# Substitutions in an antibody Fv directed at a bacterial PIN domain

The antibody Fv covered a surface of strands, loops and helices on its target, a bacterial PIN domain-containing protein. Most of this surface lay toward the C-terminus of the target sequence, where hydrophobic side chains sat among charged residues and exposed backbone. All structures and binding outcomes described here came from computation, and none from experiment.

Target sequence: MRVFLDANVIFAAAISPDGRCNALFELASAGYCALLTSPHALEETRRNITAKYPEALTRLERDLIPKLIIVGEAPVSRVNWAMEMGLPLKDAPILATAVENRADLLVTGDKKHFGSFYGQILEGVTVVDPAEAIALLLNQEKL

Starting Fv: VH: QVQLVQSGAEVKKPGASVKVSCKAFGYTFTDHQIHWVRQAPGQGLEWVGWINPKKGSTNYAQKFQGRVTMTRDTSISTAYMELSRLRSDDTAVYYCARFDQLKKNFDIWGQGTMVTVSS VL: DIQMTQSPSSVSASVGDRVTIACRASESIRTKLNWYQQRPGKAPQLLIYAASNLQSGVPSRFSGSGSGTDFTLTINSLQPEDFATYYCQQSYREPFTFGGGTKLEIK

Backbone model:
């Protein structure tokens, strides 16, 4: 199970160790999934933590990043496809990279730009919020 | 035992509406999308759309947009599909199915509801 | 939309035979391909998901293979209860689409 994380999810995990986004990293450590992200998303996370919560930077670098698989950015053609789906230029690389790297889930808290995609499957990728991602991963063996 | 139980067969005239129910048993109703799939007599399967029971959000196949409405009542673990402005080519068995969003499959199906549209 | 083409549309076989059913997608769906069995007068039942994974409770004589655009369902040692129609379905992109079905008749 390949789970691609948007920057806002990594950010939330770094600033809230007892939060739902951090639970994704604990599920990965327990073998429920593999966590993916892009260099773009990771640099956005670093920039935001440095500006807003510098005390969380050590946790990001030492505790969270080692649990992430950093994948290659999508080609321009895939980013253009994501913009045609209705994403702004700054968010389109996230969806494009998740699709290009064969993610099963794209997890994002950005309801403004991704909210209309929640629950949909786009080129093999299901777009979900963090709460839904946790629920799905915890329930995958109940059948 | 995980199961979906649907309402009984319906006979309708062209122009009417039909509302089919799908009651979930044996699992947490709000944890899975409910999809609707129909099958005309002697024909294959056609996807209609889904409802997220937790959020109430829906997504419909373009062919049904404007004629189908999916709802749910979480207090009785029941999903509904209403199809309006019925025509004879809407005659089909309508199935509800539970969707596994990780495995991306329909793992539990209702028994089907025959809807016959005839003048 | 992604079109799913099944072949053959029908097949007659004897108990004990090996039967192979093909499904082709109009574009790559990677491994997002499911197989369902529908017995006469019954709802479909999941057999195989993600091209090759056997659903819990399904007999091991069923197997699936393929990726990209070409997929196969195989039934080894056909049994009388396998008389049914089989459908492939892609879950790669909405709207989800089904193959036209393959009716398996037991001689």
């Amino acid at each position: 199970m390949r789970v691609f994380l948007d920057a806002n999810v990594i950010f939330a995990a770094a600033i809230s160790p007892d939060g739902r986004c951090n639970a994704l990293f604990e599920l990965a450590s327990a073998g429920y999934c593999a966590l993916l992200t892009s260099p773009h998303a990771l640099e956005e996370t670093r920039r935001n933590i440095t500006a807003k919560y510098p005390e969380a930077l050590t946790r990001l670098e030492r505790d969270l990043i080692p649990k992430l698989i950093i994948v290659g950015e999508a080609p321009v053609s895939r980013v253009n496809w994501a913009m045609e789906m209705g994403l702004p230029l700054k968010d389109a690389p996230i969806l494009a990279t998740a699709v290009e790297n064969r993610a099963d889930l794209l997890v994002t808290g950005d309801k403004k730009h991704f909210g209309s995609f929640y629950g949909q499957i786009l080129e093999g990728v299901t777009v979900v919020d963090p709460a839904e991602a946790i629920a799905l991963l915890l329930n995958q063996e109940k059948l | 035992q995980v199961q979906l139980v649907q309402s009984g067969a319906e006979v309708k005239k062209p122009g009417a509406s039909v509302k089919v129910s799908c009651k979930a048993f044996g699992y947490t109703f709000t944890d899975h999308q409910i999809h609707w799939v129909r099958q005309a007599p002697g024909q294959g399967l056609e996807w209609v759309g889904w409802i997220n029971p937790k959020k109430g959000s829906t997504n419909y196949a373009q062919k049904f947009q404007g004629r189908v409405t999916m709802t749910r009542d979480t207090s009785i673990s029941t999903a509904y599909m209403e199809l309006s402005r019925l025509r004879s080519d809407d005659t089909a068995v309508y199935y509800c199915a539970r969707f596994d969003q990780l495995k991306k499959n329909f793992d539990i199906w209702g028994q089907g509801t025959m809807v016959t549209v005839s003048s | 939309d992604i079109q799913m083409t099944q072949s053959p549309s029908s097949v007659s076989a004897s108990v004990g035979d090996r039967v192979t059913i093909a499904c082709r997608a109009s574009e790559s769906i990677r491994t997002k391909l499911n197989w369902y069995q529908q017995r006469p007068g019954k709802a479909p039942q999941l057999l195989i998901y993600a091209a090759s994974n056997l659903q819990s409770g399904v007999p091991s004589r069923f197997s699936g293979s393929g990726s990209g655009t070409d997929f196969t369902l195989t039934i080894n040692s056909l049994q009388p209860e396998d008389f049914a129609t089989y459908y492939c379905q892609q879950s790669y992109r909405e709207p989800f689409t089904f193959g036209g079905g393959t009716k398996l008749e037991i001689k």

Residues were numbered sequentially along each chain, without an antibody numbering scheme. Both antibody chains met the target segment from Gly119 to Thr126. The heavy chain also reached a hydrophobic patch around target Leu105 and Leu136, while the light chain faced target Arg102, Asp104 and Glu123. Each design was compared with its parent, the best design up to that point.

## Heavy-chain Trp50 to Leu

The first design changed heavy-chain Trp50 to Leu in CDR-H2, where the indole rested against target Gly119. Predicted affinity was much lower. The variant could not be placed reliably on the target, so its contacts were unknown. Glycine leaves the backbone accessible to a flat ring, and a smaller, branched leucine probably covered it poorly.

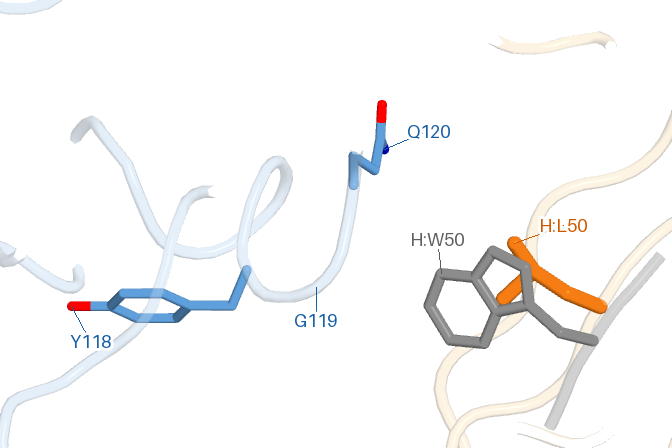
Heavy-chain Trp50 (gray) to Leu (orange), with target Tyr118, Gly119 and Gln120 in blue. Dashes in these pictures mark polar contacts in a single prediction; some don't hold up in repeat predictions, and the text doesn't count them.

## Heavy-chain Gln101 to Asn

In CDR-H3, heavy-chain Gln101 lay against target Leu136 and was shortened to Asn. This design had far lower predicted affinity, and no dependable binding geometry emerged. Asparagine keeps the amide but has one methylene fewer, which suggested that reach toward the leucine mattered.

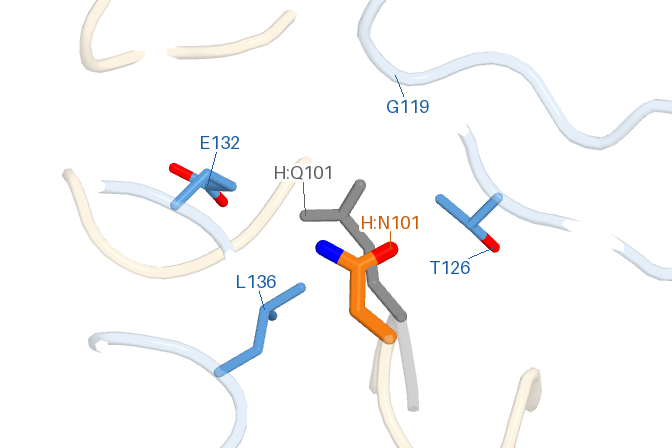
Heavy-chain Gln101 to Asn, overlaid on the parent's pose, with target Gly119, Thr126, Glu132 and Leu136.

## Heavy-chain Gln101 to Tyr and light-chain Arg30 to Asp

Heavy-chain Gln101 to Tyr, beside target Leu136, was combined with light-chain Arg30 to Asp in CDR-L1, where the arginine had touched the similarly charged target Arg102. Predicted affinity fell sharply. The complex was too uncertain to interpret. A rigid aromatic ring may have fitted badly in place of glutamine, but the design did not separate the two effects.

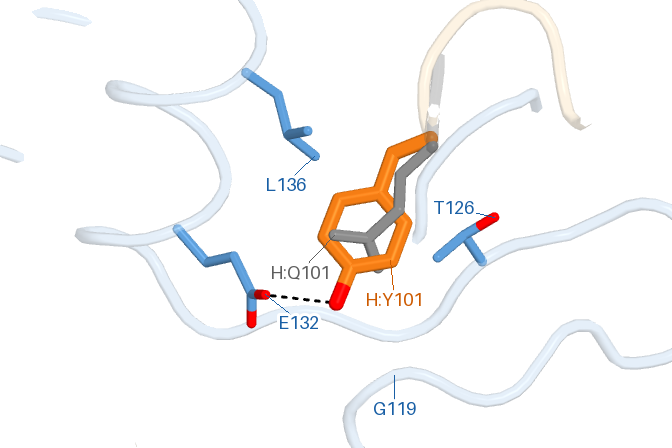
Heavy-chain Gln101 to Tyr, with target Gly119, Thr126, Glu132 and Leu136.

## Light-chain Arg30 to Met

Light-chain Arg30 to Met, made alone, removed the positive charge next to target Arg102. The result was a much lower predicted affinity, with no trustworthy pose. Methionine may have been ill suited to such polar surroundings, although there were no contacts against which to check this idea.

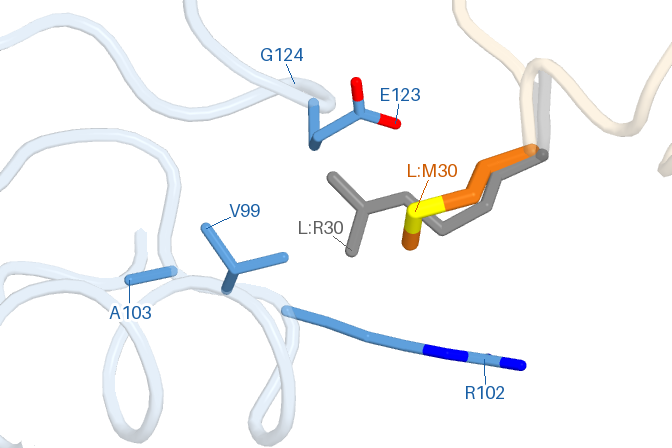
Light-chain Arg30 to Met, overlaid on the parent's pose, near target Val99, Arg102 and Glu123.

## Heavy-chain Gln101 to Met

Heavy-chain Gln101 to Met exchanged the amide beside target Leu136 for a thioether. Predicted affinity was higher, and this design became the parent. Met101 packed against target Gly119 and Leu136, and its backbone formed a hydrogen bond with target Thr126. A flexible, nonpolar side chain of similar length probably matched the leucine better while preserving reach.

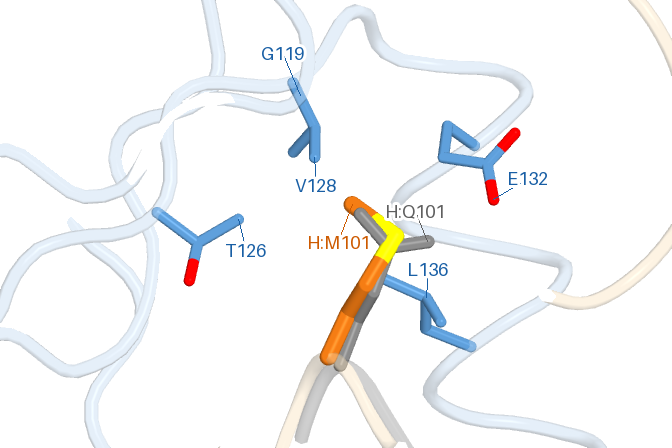
Heavy-chain Gln101 to Met, with target Gly119, Thr126, Val128, Glu132 and Leu136.

## Light-chain Phe96 to Leu

Light-chain Phe96, a CDR-L3 residue in contact with target Ile121, was changed to Leu. The substitution raised predicted affinity and was carried forward. Leu96 only grazed that isoleucine, but heavy-chain Asn52 gained a hydrogen bond to target Glu132. Local packing did not explain the gain; the smaller residue may have let the Fv settle differently.

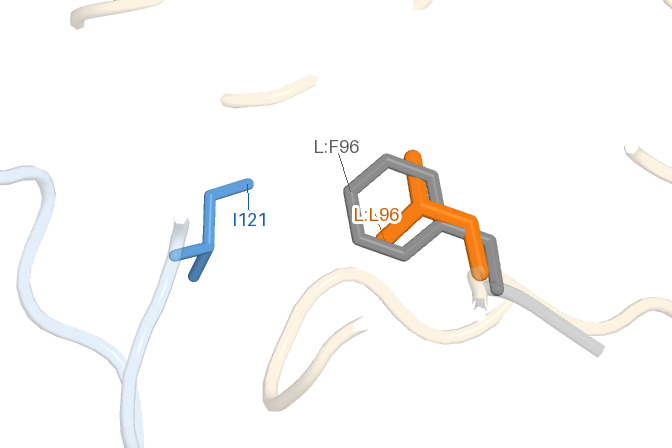
Light-chain Phe96 to Leu, with target Ile121.

## Light-chain Glu94 to Tyr

Light-chain Glu94 to Tyr altered a CDR-L3 residue that touched target Gln120 and hydrogen-bonded to the backbone of target Ile121. Predicted affinity was essentially unchanged, and the parent was kept. Tyr94 packed against both residues without the hydrogen bond, and heavy-chain Trp50 lost contact with target Gln120. The added packing may have roughly offset these losses.

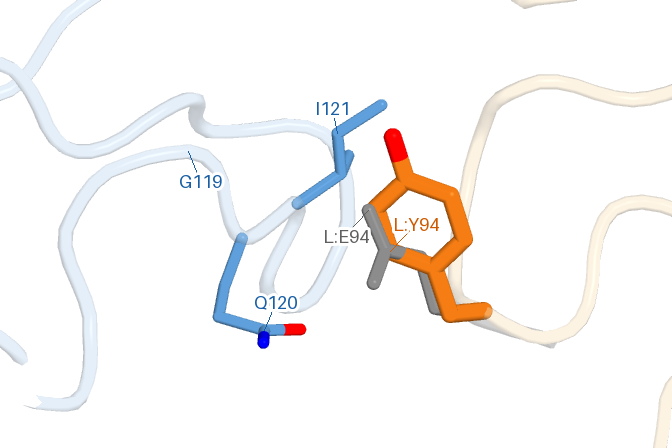
Light-chain Glu94 to Tyr, with target Gly119, Gln120 and Ile121.

## Light-chain Glu94 to Gln

Light-chain Glu94 to Gln neutralized the same side chain beside target Gln120 and Ile121. The design was about level with the parent in predicted affinity and was not retained. Gln94 still touched target Gln120 and shared a backbone hydrogen bond with target Ile121, so the negative charge appeared dispensable in this parent.

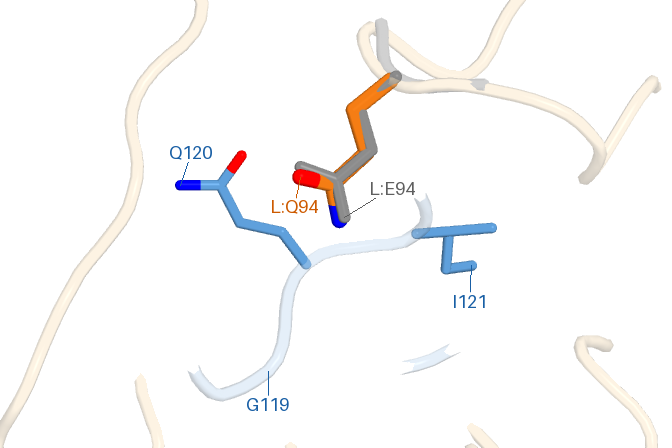
Light-chain Glu94 to Gln, with target Gly119, Gln120 and Ile121.

## Heavy-chain Trp50 to Asn and Leu102 to Trp

This design paired heavy-chain Trp50 to Asn with heavy-chain Leu102 to Trp. Trp50 had covered target Gly119 and Gln120, while Leu102, in CDR-H3, had nestled among target Met1, Leu105, Leu136 and Gln140. Together they gave a far lower predicted affinity, and no reliable complex was obtained. Loss of the CDR-H2 ring, crowding of the hydrophobic patch, or both could have been responsible.

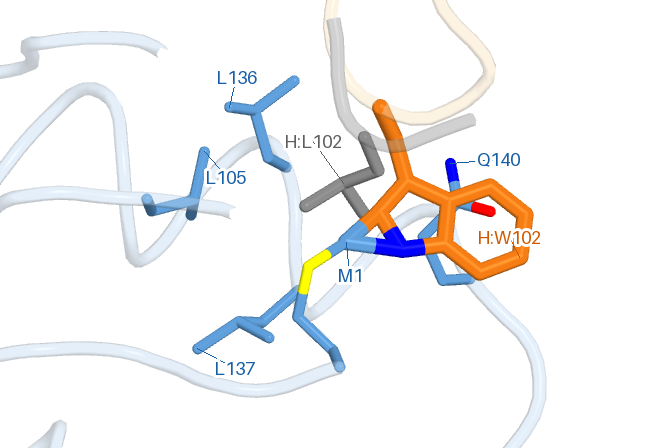
Heavy-chain Leu102 to Trp, with target Met1, Leu105, Leu136, Leu137 and Gln140.

## Heavy-chain Asp31 to Ile and Phe99 to His

Heavy-chain Asp31 to Ile, in CDR-H1, accompanied heavy-chain Phe99 to His, in CDR-H3. The aspartate had hydrogen-bonded to target Asn139, and the phenylalanine had leaned on target Ile121. With higher predicted affinity, this design became the parent.

Ile31 packed against target Asn139, which now hydrogen-bonded to heavy-chain His32, whereas His99 made little contact with target Ile121. Heavy-chain Met101 and Lys104 gained packing against target Val128 and Val125, respectively. The benefit may have come through these neighbors, and neither substitution could be credited alone.

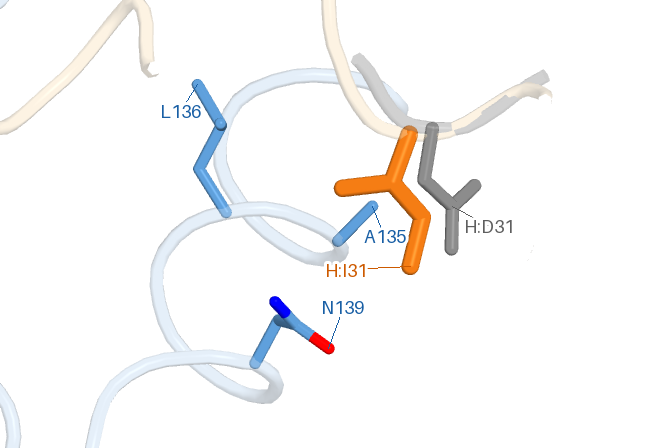
Heavy-chain Asp31 to Ile, with target Ala135, Leu136 and Asn139.

## Heavy-chain Ile31 to Tyr and light-chain Tyr92 to Arg

Heavy-chain Ile31 to Tyr, at target Asn139, was made with light-chain Tyr92 to Arg in CDR-L3. Tyr92 had engaged target Glu123 and Gly124 through packing and hydrogen bonds. Predicted affinity dropped far below that of the parent.

Heavy-chain Tyr31 touched target Ala135 and Asn139. Light-chain Arg92 kept the backbone hydrogen bonds and formed a salt bridge with target Glu123, but it approached the positive target Arg78 and no longer packed against target Gly124. Although heavy-chain Leu102 and Lys104 gained contacts, heavy-chain His32 lost its bond to target Asn139, and Met101 its contact with target Val128. Repulsion and these losses plausibly outweighed the gains, with each substitution's share unresolved.

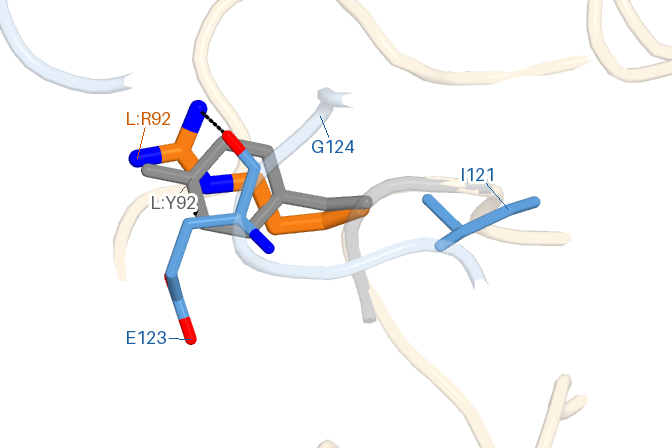
Light-chain Tyr92 to Arg, with target Ile121, Glu123 and Gly124.

## Heavy-chain Trp50 to Asn and light-chain Leu96 to Val

Heavy-chain Trp50 to Asn removed the ring over target Gly119 and Gln120, and light-chain Leu96 to Val shortened a residue that just reached target Ile121. Predicted affinity was much lower. Neither new residue held a consistent target contact, and the losses elsewhere included the salt bridge from heavy-chain Lys55 to target Glu132. The missing indole was a likely cause, given the first design, though valine may have contributed.

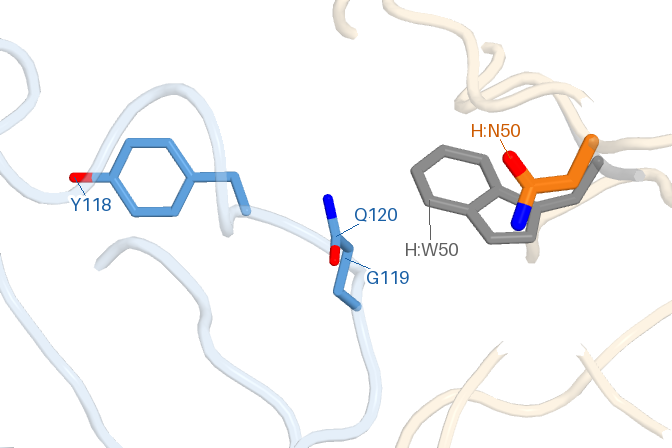
Heavy-chain Trp50 to Asn, with target Tyr118, Gly119 and Gln120.

## Light-chain Glu94 to Tyr alongside heavy-chain Ile31 and His99

Light-chain Glu94 to Tyr was repeated in the current parent, where the glutamate touched target Gln120 and bonded to the target Ile121 backbone through both its side chain and its backbone. Predicted affinity was lower, so Glu94 stayed. Tyrosine again traded hydrogen bonding for packing, and heavy-chain Trp50 again lost target Gln120. Heavy-chain Ile31 gained contact with target Ala135, but heavy-chain His32 lost its bond to target Asn139. This parent may have had more hydrogen bonding to lose than the earlier one.

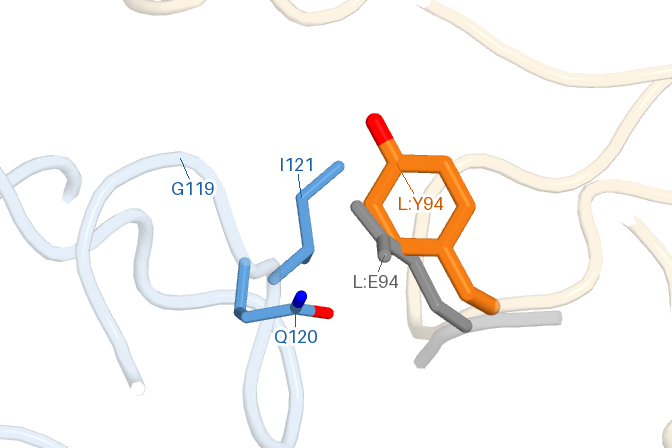
Light-chain Glu94 to Tyr, beside target Gly119, Gln120 and Ile121.

## Light-chain Arg30 to Asp

Light-chain Arg30 to Asp, on its own, reversed the charge against target Arg102. Predicted affinity scarcely moved, and the parent was retained. Asp30 formed a salt bridge with that arginine, while light-chain Tyr92 lost a hydrogen bond to target Glu123. This loss, together with the packing that Arg30 had supplied, may have cancelled the electrostatic benefit.

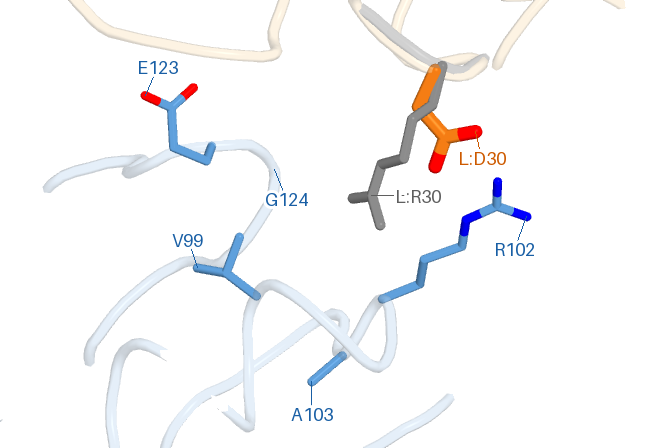
Light-chain Arg30 to Asp, near target Val99, Arg102 and Glu123.

## The resulting Fv and the preferences of the target

The best design overall carried heavy-chain Asp31 to Ile, Phe99 to His and Gln101 to Met, together with light-chain Phe96 to Leu. Its predicted affinity was far higher than that of the starting Fv, and its interface was modelled with confidence.

Final Fv: VH: QVQLVQSGAEVKKPGASVKVSCKAFGYTFTIHQIHWVRQAPGQGLEWVGWINPKKGSTNYAQKFQGRVTMTRDTSISTAYMELSRLRSDDTAVYYCARHDMLKKNFDIWGQGTMVTVSS VL: DIQMTQSPSSVSASVGDRVTIACRASESIRTKLNWYQQRPGKAPQLLIYAASNLQSGVPSRFSGSGSGTDFTLTINSLQPEDFATYYCQQSYREPLTFGGGTKLEIK

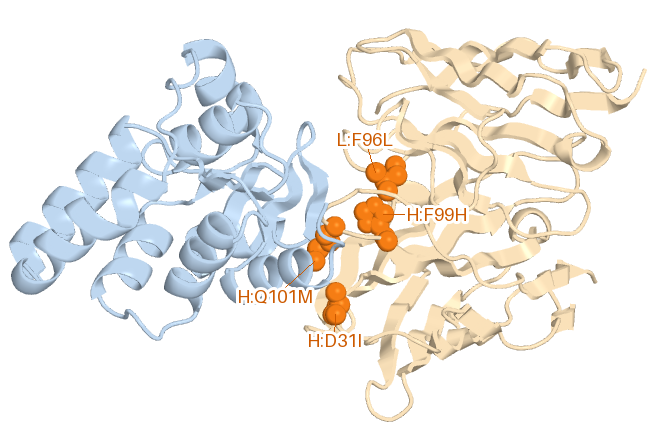
The whole final complex, with the target in pale blue, the Fv in pale orange and side chains that differ from the start as orange spheres.

On the heavy chain, the predictions favored a broad aromatic ring at position 50, over target Gly119 and Gln120, and a long, flexible, nonpolar residue at 101, against target Leu136. Heavy-chain Leu102 occupied the hydrophobic patch, and Ile31 and His99 were favored as a pair. Heavy-chain Lys55 and Lys104 and light-chain Lys32 and Arg93 supplied polar contacts but were never varied.

On the light chain, the predictions favored leucine over phenylalanine at 96 and supported keeping Tyr92 and a residue at 94 that preserved hydrogen bonding to the target backbone. Position 30 tolerated either arginine or aspartate, but not methionine. The other changes to avoid were smaller residues at heavy-chain 50 and asparagine at heavy-chain 101. Large aromatics at heavy-chain 31, 101 or 102 and arginine at light-chain 92 were also suspect, though they were seen only in paired substitutions. Overall, the predictions favored well-fitted packing and intact hydrogen bonds over additional salt bridges.